The target is a YjcQ family protein from Priestia.

Target sequence: MNREKIRYSILKEIDNGNRPLHTEYEITQNEFCDIIQNFIDEGLLANAKVERMGSNKRVALIKGSRVTTEGKEYLSKNTAWSKAYSLAKEIRDWVK

Starting nanobody, numbered sequentially along the chain: EVQLVESGGGLVQAGGSLRLSCVASGIEYGLLDMAWYRQPPGNERDWVATIDLRSIDYADSVKGRFTVSRDNAKNTLYLQMNSLEPEDTATYYCWDIYENIWGQGTLVTVSS

Predicted structure:
């Protein structure tokens, strides 16, 4: 799964009020934290925090976070692309 | 609401063993991303171990001596502590990372 698709899915799950689990994307906890930190830095996600746990481990504190106006704009662009993909899949019955 | 209650602490001699429990209630997703921390007297909380769906990670100071496990049927997280040393004396806390809630802690005292 490419990184852009993983980013979209994580932010979309947060926007839907769901818990994104890094193991569902076959990424490490540190990679998940990088993605969350990037959302924060890019202004896509508010009320989230990445903290150190021990010497080499990080965690993302995302419960109660919200997707910003900029974040919803990002999702809006990718939703249009995902809609076209979903329509094509419906016509062709693609493997999931 | 999610609540965590630790138990199993007490006084133990160096070289001894102790098993801590963390019982969770109100959990929607089960025991997924959880951690053990400890706070030695007069010091900050130190990370002990983290458990998620795929792995368990330990602080170097406890590797080989401490083991984390969970029993999802009982919503209970365990910390088995073997070969205890006086430096392990601390209040031990469990932490539900996603919910960002802590238990009240259970005191472990290791005497020489």
């Amino acid at each position: 799964m490419n990184r852009e698709k993983i980013r979209y899915s994580i932010l979309k799950e947060i926007d839907n009020g769901n818990r994104p689990l890094h193991t569902e994307y076959e990424i490490t906890q540190n990679e998940f934290c990088d993605i969350i930190q990037n959302f924060i830095d890019e202004g896509l996600l508010a009320n989230a925090k990445v903290e150190r746990m021990g010497s080499n481990k990080r965690v993302a504190l995302i419960k109660g976070s919200r997707v910003t106006t900029e974040g919803k704009e990002y999702l809006s662009k990718n939703t249009a692309w995902s809609k076209a993909y979903s329509l094509a899949k419906e016509i062709r019955d693609w493997v999931k | 609401e999610v609540q965590l209650v630790e138990s199993g602490g007490g006084l133990v001699q160096a070289g001894g063993s102790l098993r801590l429990s963390c019982v969770a209630s109100g959990i929607e997703y089960g025991l997924l991303d959880m951690a053990w921390y400890r706070q030695p007297p007069g010091n900050e909380r130190d990370w002990v171990a983290t458990i998620d769906l795929r792995s368990i990670d330990y602080a170097d100071s406890v590797k080989g001596r401490f083991t984390v496990s969970r029993d999802n049927a009982k919503n209970t997280l365990y910390l088995q502590m073997n070969s205890l040393e006086p430096e392990d004396t601390a209040t031990y806390y469990c932490w539900d990372i996603y919910e960002n809630i802590w238990g009240q802690g259970t005191l472990v005292t290791v005497s020489s």

All the structures and binding changes described here are a computer model's predictions, not measurements.

The first variant changes the binder's tyrosine 98 to glutamate, in CDR3, and is predicted to be harmful. Tyr98 lies against the target's Arg19, Ile62 and Lys63. An acid might seem a natural partner for two basic residues, but the model cannot place this variant reliably. The ring may supply packing that a carboxylate cannot replace.

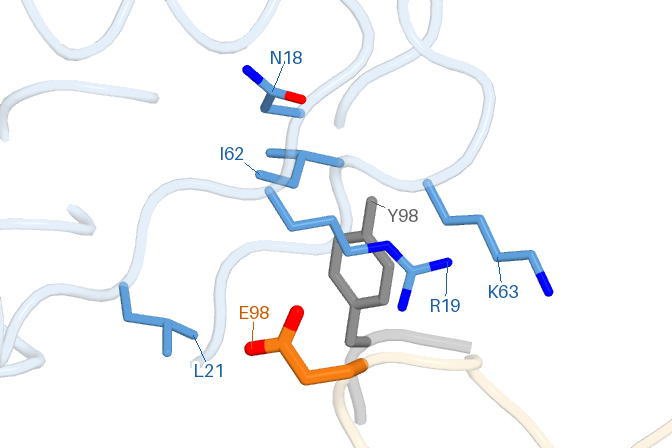
Tyrosine 98 to glutamate near the target's Arg19, Ile62 and Lys63, with the old side chain gray, the new one orange and target residues blue. Dashes in these pictures mark polar contacts in a single prediction; a bond that most other predictions lack is treated as absent in the text.

Swapping aspartate 52 to threonine, in CDR2, reduces predicted binding. The binder's Asp52 has no persistent contact with the target, and the variant settles into no dependable pose, so the contacts do not explain the loss.

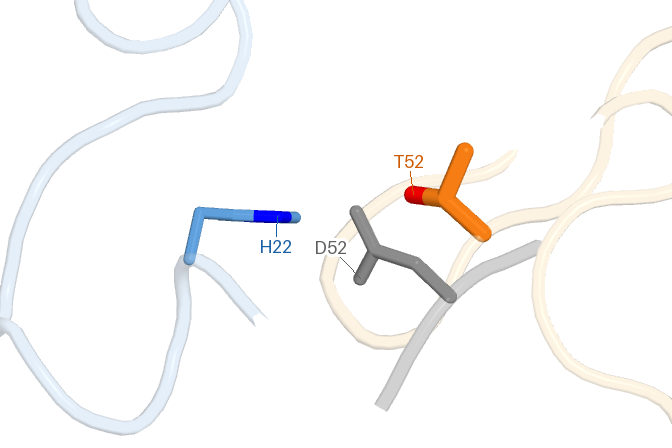
Aspartate 52 to threonine, with the target's His22.

Tyrosine 98 to leucine together with glutamate 99 to aspartate is predicted to be damaging. This removes the ring from the target's Arg19, Ile62 and Lys63 and shortens the acid that forms a salt bridge with Lys63. The resulting pose is uncertain, and either swap could be responsible.

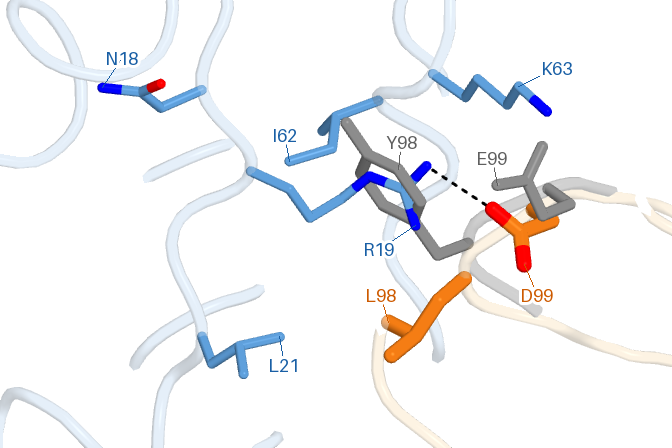
Tyrosine 98 to leucine and glutamate 99 to aspartate, near the target's Arg19, Ile62 and Lys63.

With tryptophan 95 to methionine and tyrosine 98 to aspartate, predicted binding is reduced. In the starting design, CDR3's Trp95 covers the target's Met53 and Leu61, while Tyr98 covers the patch around Arg19. Giving up both aromatic surfaces plausibly costs packing, though there is no trustworthy pose to confirm it.

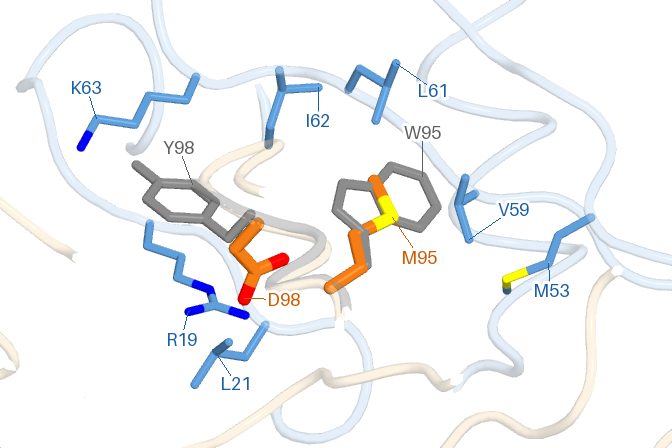
Tryptophan 95 to methionine and tyrosine 98 to aspartate, laid onto the earlier design's pose, with the target's Arg19, Met53, Leu61 and Lys63.

Tyrosine 29 to arginine in CDR1, paired with aspartate 57 to tryptophan in CDR2, is predicted to be harmless. The binder's Tyr29 rests on the target's Arg19, and its Asp57 pairs with the target's Lys57. The variant's placement is too doubtful to show what replaces those contacts. With no gain, the starting design remains the incumbent, the best so far.

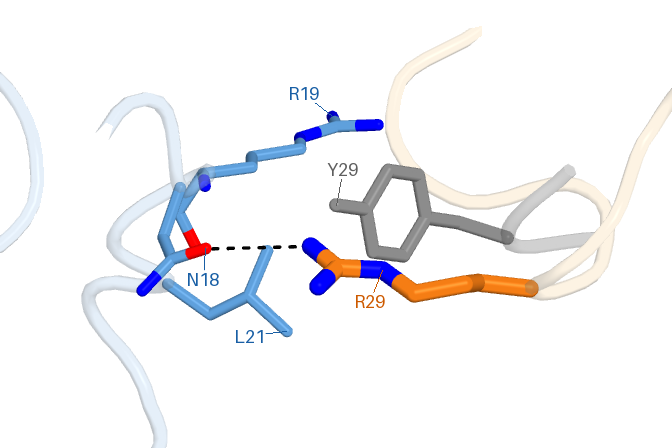
Tyrosine 29 to arginine, near the target's Asn18, Arg19 and Leu21.

Threonine 50 to tyrosine, in CDR2, is predicted to be strongly advantageous. The small threonine touches the target's Met53 and Lys57, whereas tyrosine keeps both and reaches Gln29 as well. The binder's Asp57 now packs against Lys57 too, although Trp95 loses Met53. The ring probably fills space that threonine leaves open, offering a broad face to the flexible methionine and the lysine's hydrocarbon stem. This variant becomes the incumbent.

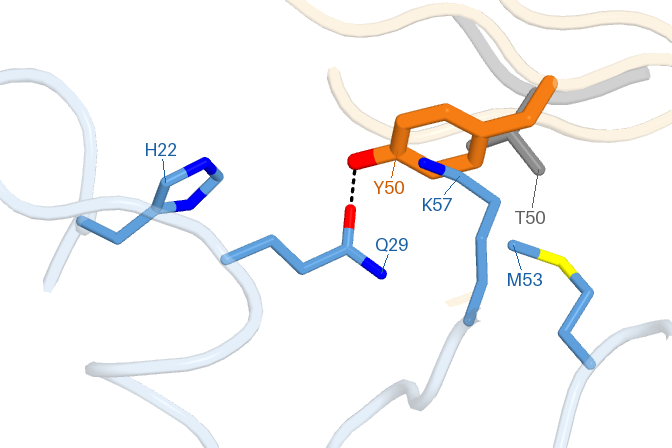
Threonine 50 to tyrosine, among the target's Gln29, Met53 and Lys57.

Changing tyrosine 50 to asparagine and glutamate 99 to aspartate sharply reduces predicted binding. Asn50 retains the target's Met53 but loses Gln29 and Lys57, while Asp99 preserves the packing and salt bridge with Lys63. That points toward position 50, and fits the weaker showing of threonine there, though the pair cannot be cleanly separated.

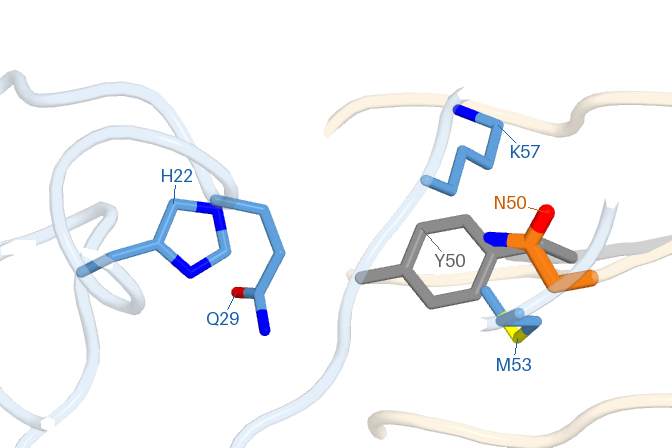
Tyrosine 50 to asparagine, among the target's Gln29, Met53 and Lys57.

Leucine 53 to glutamate, in CDR2, is predicted to be tolerated. The leucine simply leans on the target's Thr23, and glutamate adds a hydrogen bond to it. Meanwhile the target's Met53 gains contact with the binder's Trp95 and Ile97 and loses framework Tyr37. The new bond may only repay the cost of drawing a charge out of water. The incumbent stays.

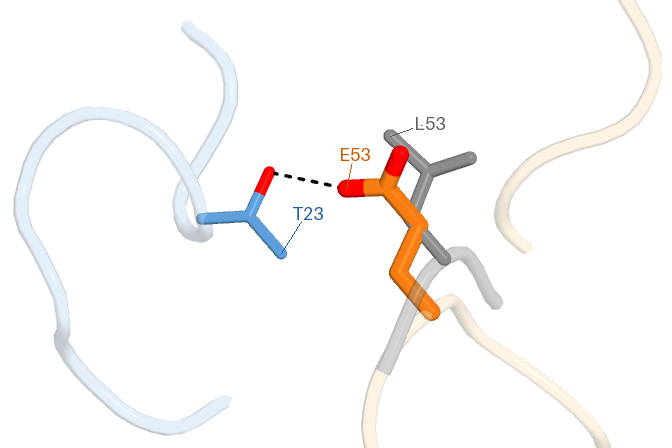
Leucine 53 to glutamate, beside the target's Thr23.

Tyrosine 98 to glutamate, now with Tyr50 in place, is predicted to be very damaging. Glu98 touches the target's Arg19 and Leu21 but abandons Ile62 and Lys63. Arg19 also changes partners, leaving the binder's Leu32 and Asp33 for a salt bridge with Glu99. Glu98 forms no salt bridge of its own, so it seems to bring an unpaired charge while surrendering the ring.

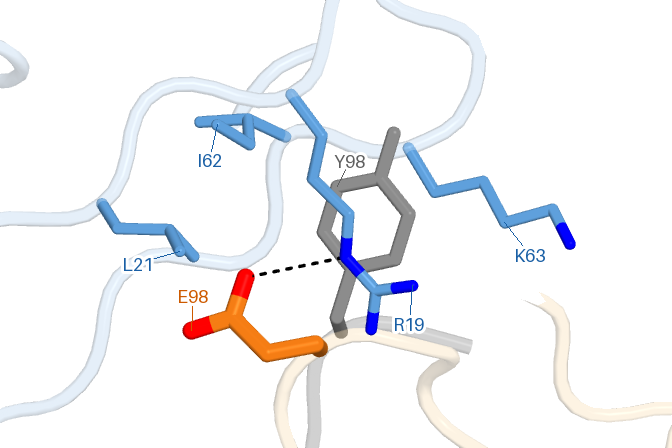
Tyrosine 98 to glutamate, among the target's Arg19, Leu21, Ile62 and Lys63.

Predicted binding is reduced by arginine 54 to glutamine combined with tryptophan 95 to tyrosine. The binder's Arg54, in CDR2, spans the target's Thr23 and Glu26, but glutamine reaches only Thr23. Trp95 sits on the target's Val59 and Leu61, whereas tyrosine merely grazes Leu61. Both shorter side chains give up contact, and either could account for the drop.

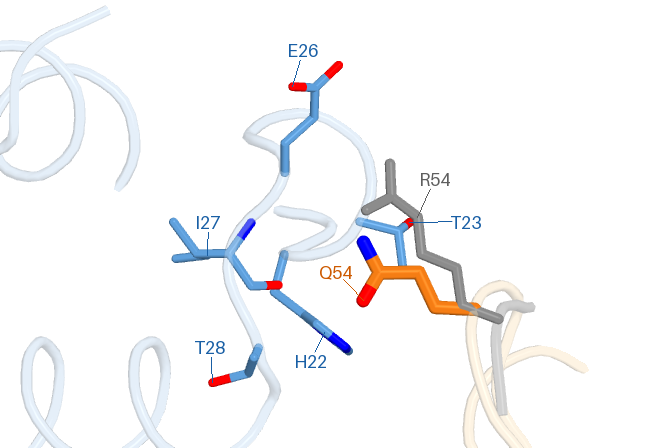
Arginine 54 to glutamine, near the target's Thr23, Glu26 and Ile27.

Tyrosine 98 to phenylalanine is predicted to be harmful. The ring still meets the target's Arg19 and Ile62, but contact with Lys63 disappears. Since only the hydroxyl is removed, an aromatic ring alone appears insufficient, and a polar tip or its extra reach probably matters.

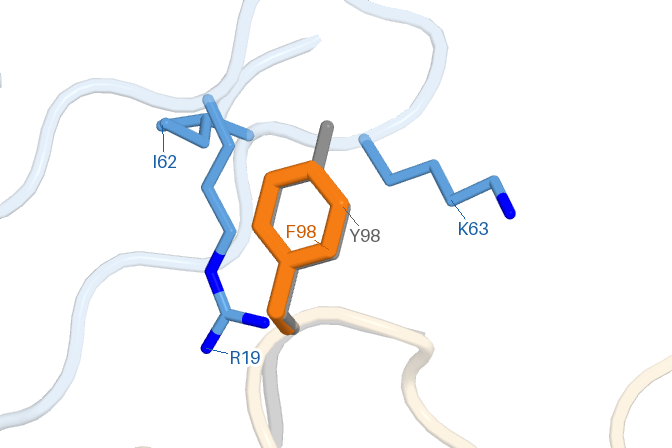
Tyrosine 98 to phenylalanine, with the target's Arg19, Ile62 and Lys63.

With tyrosine 98 to arginine, predicted binding is essentially unchanged. Arg98 leaves the target's Ile62 and Lys63, packs against Arg19 and Leu21, and hydrogen-bonds to the Arg19 backbone, at the price of bringing two positive charges together. Arg19 releases the binder's Tyr29, Leu32 and Asp33 and pairs with Glu99. Arginine shares tyrosine's length and a flat, hydrogen-donating end, which may explain why it holds its own where glutamate and phenylalanine do not. The incumbent keeps Tyr98.

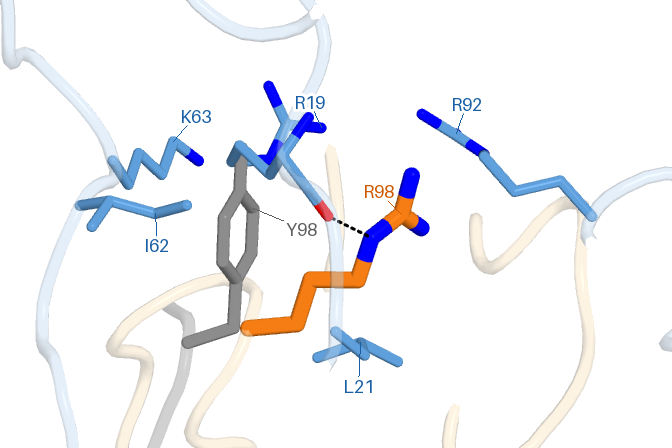
Tyrosine 98 to arginine, among the target's Arg19, Leu21, Ile62 and Lys63.

Tyrosine 29 to histidine together with leucine 53 to glutamine improves predicted binding. His29 gives up the tyrosine's contact with the target's Arg19 and finds no lasting replacement. Gln53 hydrogen-bonds to the target's Thr23, as glutamate did, but without a charge. The binder's Tyr98 trades Ile62 for Leu21 and gains a hydrogen bond from its backbone to Arg19, which again leaves Leu32 and Asp33 for Glu99. The benefit could come from either swap or both, and both enter the new incumbent.

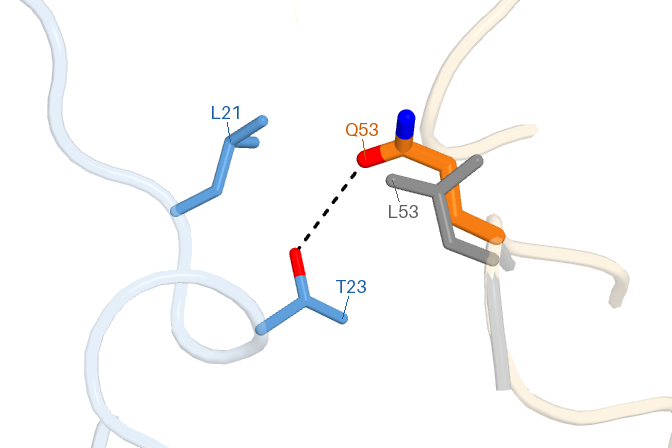
Leucine 53 to glutamine, with the target's Leu21 and Thr23.

Tyrosine 98 to tryptophan with asparagine 100 to tyrosine, both in CDR3, is predicted to be severely harmful. In the incumbent, Tyr98 hydrogen-bonds with the target's Arg19 through both its backbone and its side chain. Trp98 loses that bonding and Leu21, lying instead on Arg19, Ile62 and Lys63. Tyr100 touches the target's Leu61 just as asparagine does. Glu99's bridge to Arg19 and Arg54's bond to the target's Ile27 backbone also go, and new packing by the binder's Leu32, Trp47 and Asp52 does not compensate. The added bulk may upset the loop's fit, but neither swap is tested alone.

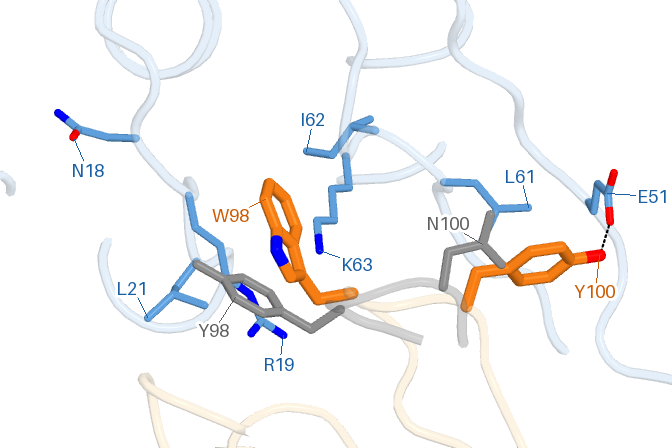
Tyrosine 98 to tryptophan and asparagine 100 to tyrosine, near the target's Arg19, Leu21, Leu61 and Lys63.

Trimming isoleucine 97 to valine, in CDR3, reduces predicted binding. Both side chains touch the target's Val59, so the visible changes lie elsewhere. Tyr98 loses Leu21 and its backbone bond to Arg19, and Arg19 returns from the binder's Glu99 to Leu32 and Asp33, while Asp52 picks up the target's His22. Isoleucine's extra carbon may help seat CDR3.

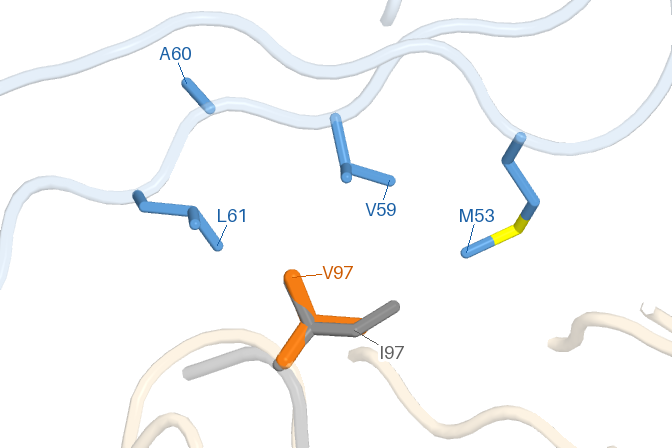
Isoleucine 97 to valine, near the target's Met53, Val59 and Leu61.

Leucine 32 to phenylalanine, in CDR1, is predicted to be damaging. Leu32 nestles against the target's Leu21, but phenylalanine loses it and only brushes Arg19. Tyr98 shifts from Leu21 toward Ile62 and Lys63 and loses its backbone bond to Arg19. The binder's Arg54 lets go of the Ile27 backbone, though Asp52 gains the target's His22. The rigid ring probably fits this spot poorly and displaces its neighbors.

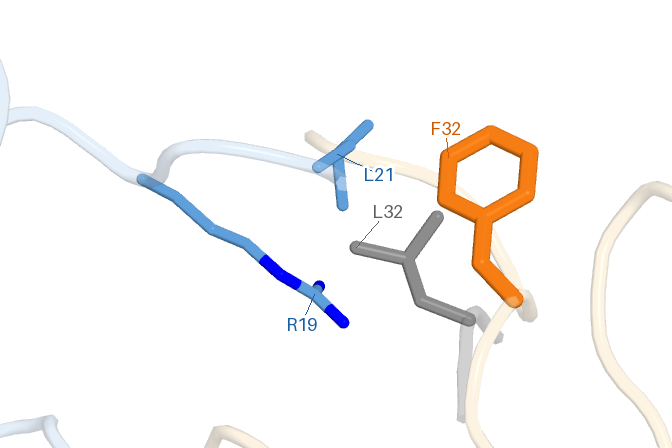
Leucine 32 to phenylalanine, beside the target's Arg19 and Leu21.

Aspartate 33 to leucine, also in CDR1, is predicted to be helpful. The binder's Asp33 began as a salt-bridge partner for the target's Arg19, but in the incumbent Glu99 has that role and the aspartate hardly reaches the target's Leu21. Leucine packs properly against Leu21. Replacing an idle charge beside a hydrophobic residue is the likely benefit, and the swap is kept.

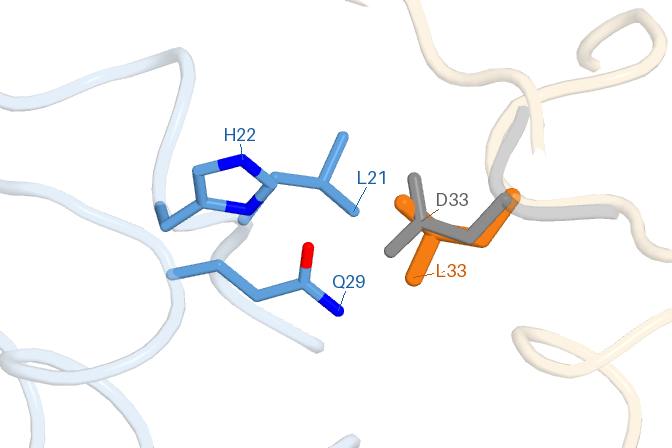
Aspartate 33 to leucine, with the target's Leu21, His22 and Gln29.

That variant is the best of the run, with a confidently modelled interface and predicted binding greatly improved over the start. It carries tyrosine 29 to histidine, aspartate 33 to leucine, threonine 50 to tyrosine and leucine 53 to glutamine.

Final sequence: EVQLVESGGGLVQAGGSLRLSCVASGIEHGLLLMAWYRQPPGNERDWVAYIDQRSIDYADSVKGRFTVSRDNAKNTLYLQMNSLEPEDTATYYCWDIYENIWGQGTLVTVSS

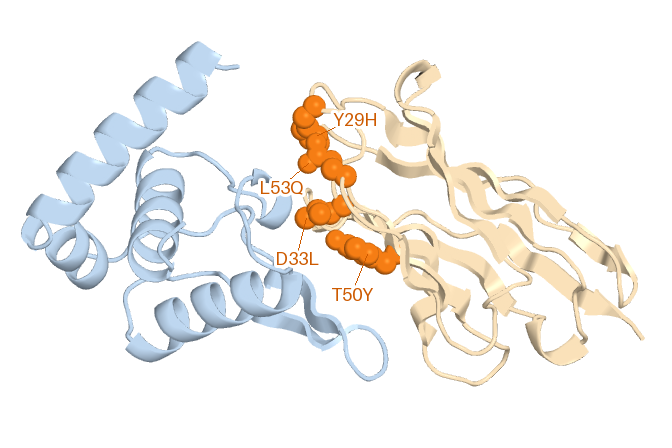
The whole final complex, with the target pale blue, the binder pale orange and side chains that differ from the start as orange spheres.

The predictions favor large aromatics over the target's exposed strand residues. Binder position 50 stands out, where tyrosine covers the target's Met53 and Lys57 and, in the final model, hydrogen-bonds to Gln29. Framework Trp47 covers Met53 and Gly54, Trp95 spans Met53, Val59 and Leu61, and Ile97 rests on Val59. Around the target's Leu21, leucine is preferred at binder positions 32 and 33.

Around that core, the favored residues are polar ones with definite partners. In CDR2, Asp52 bonds to the target's His22, Gln53 to Thr23 and Arg54 to the Ile27 backbone, while Asp57 pairs with Lys57. In CDR3, Glu99 bridges the target's Arg19 and Lys63, and position 98 suits a long side chain with a polar, hydrogen-donating tip, either tyrosine or arginine. The predictions argue against an acid or phenylalanine at 98, extra bulk at 32, threonine at 52, smaller side chains at 50 and 97, and keeping an acid at 33 once Arg19 has another partner.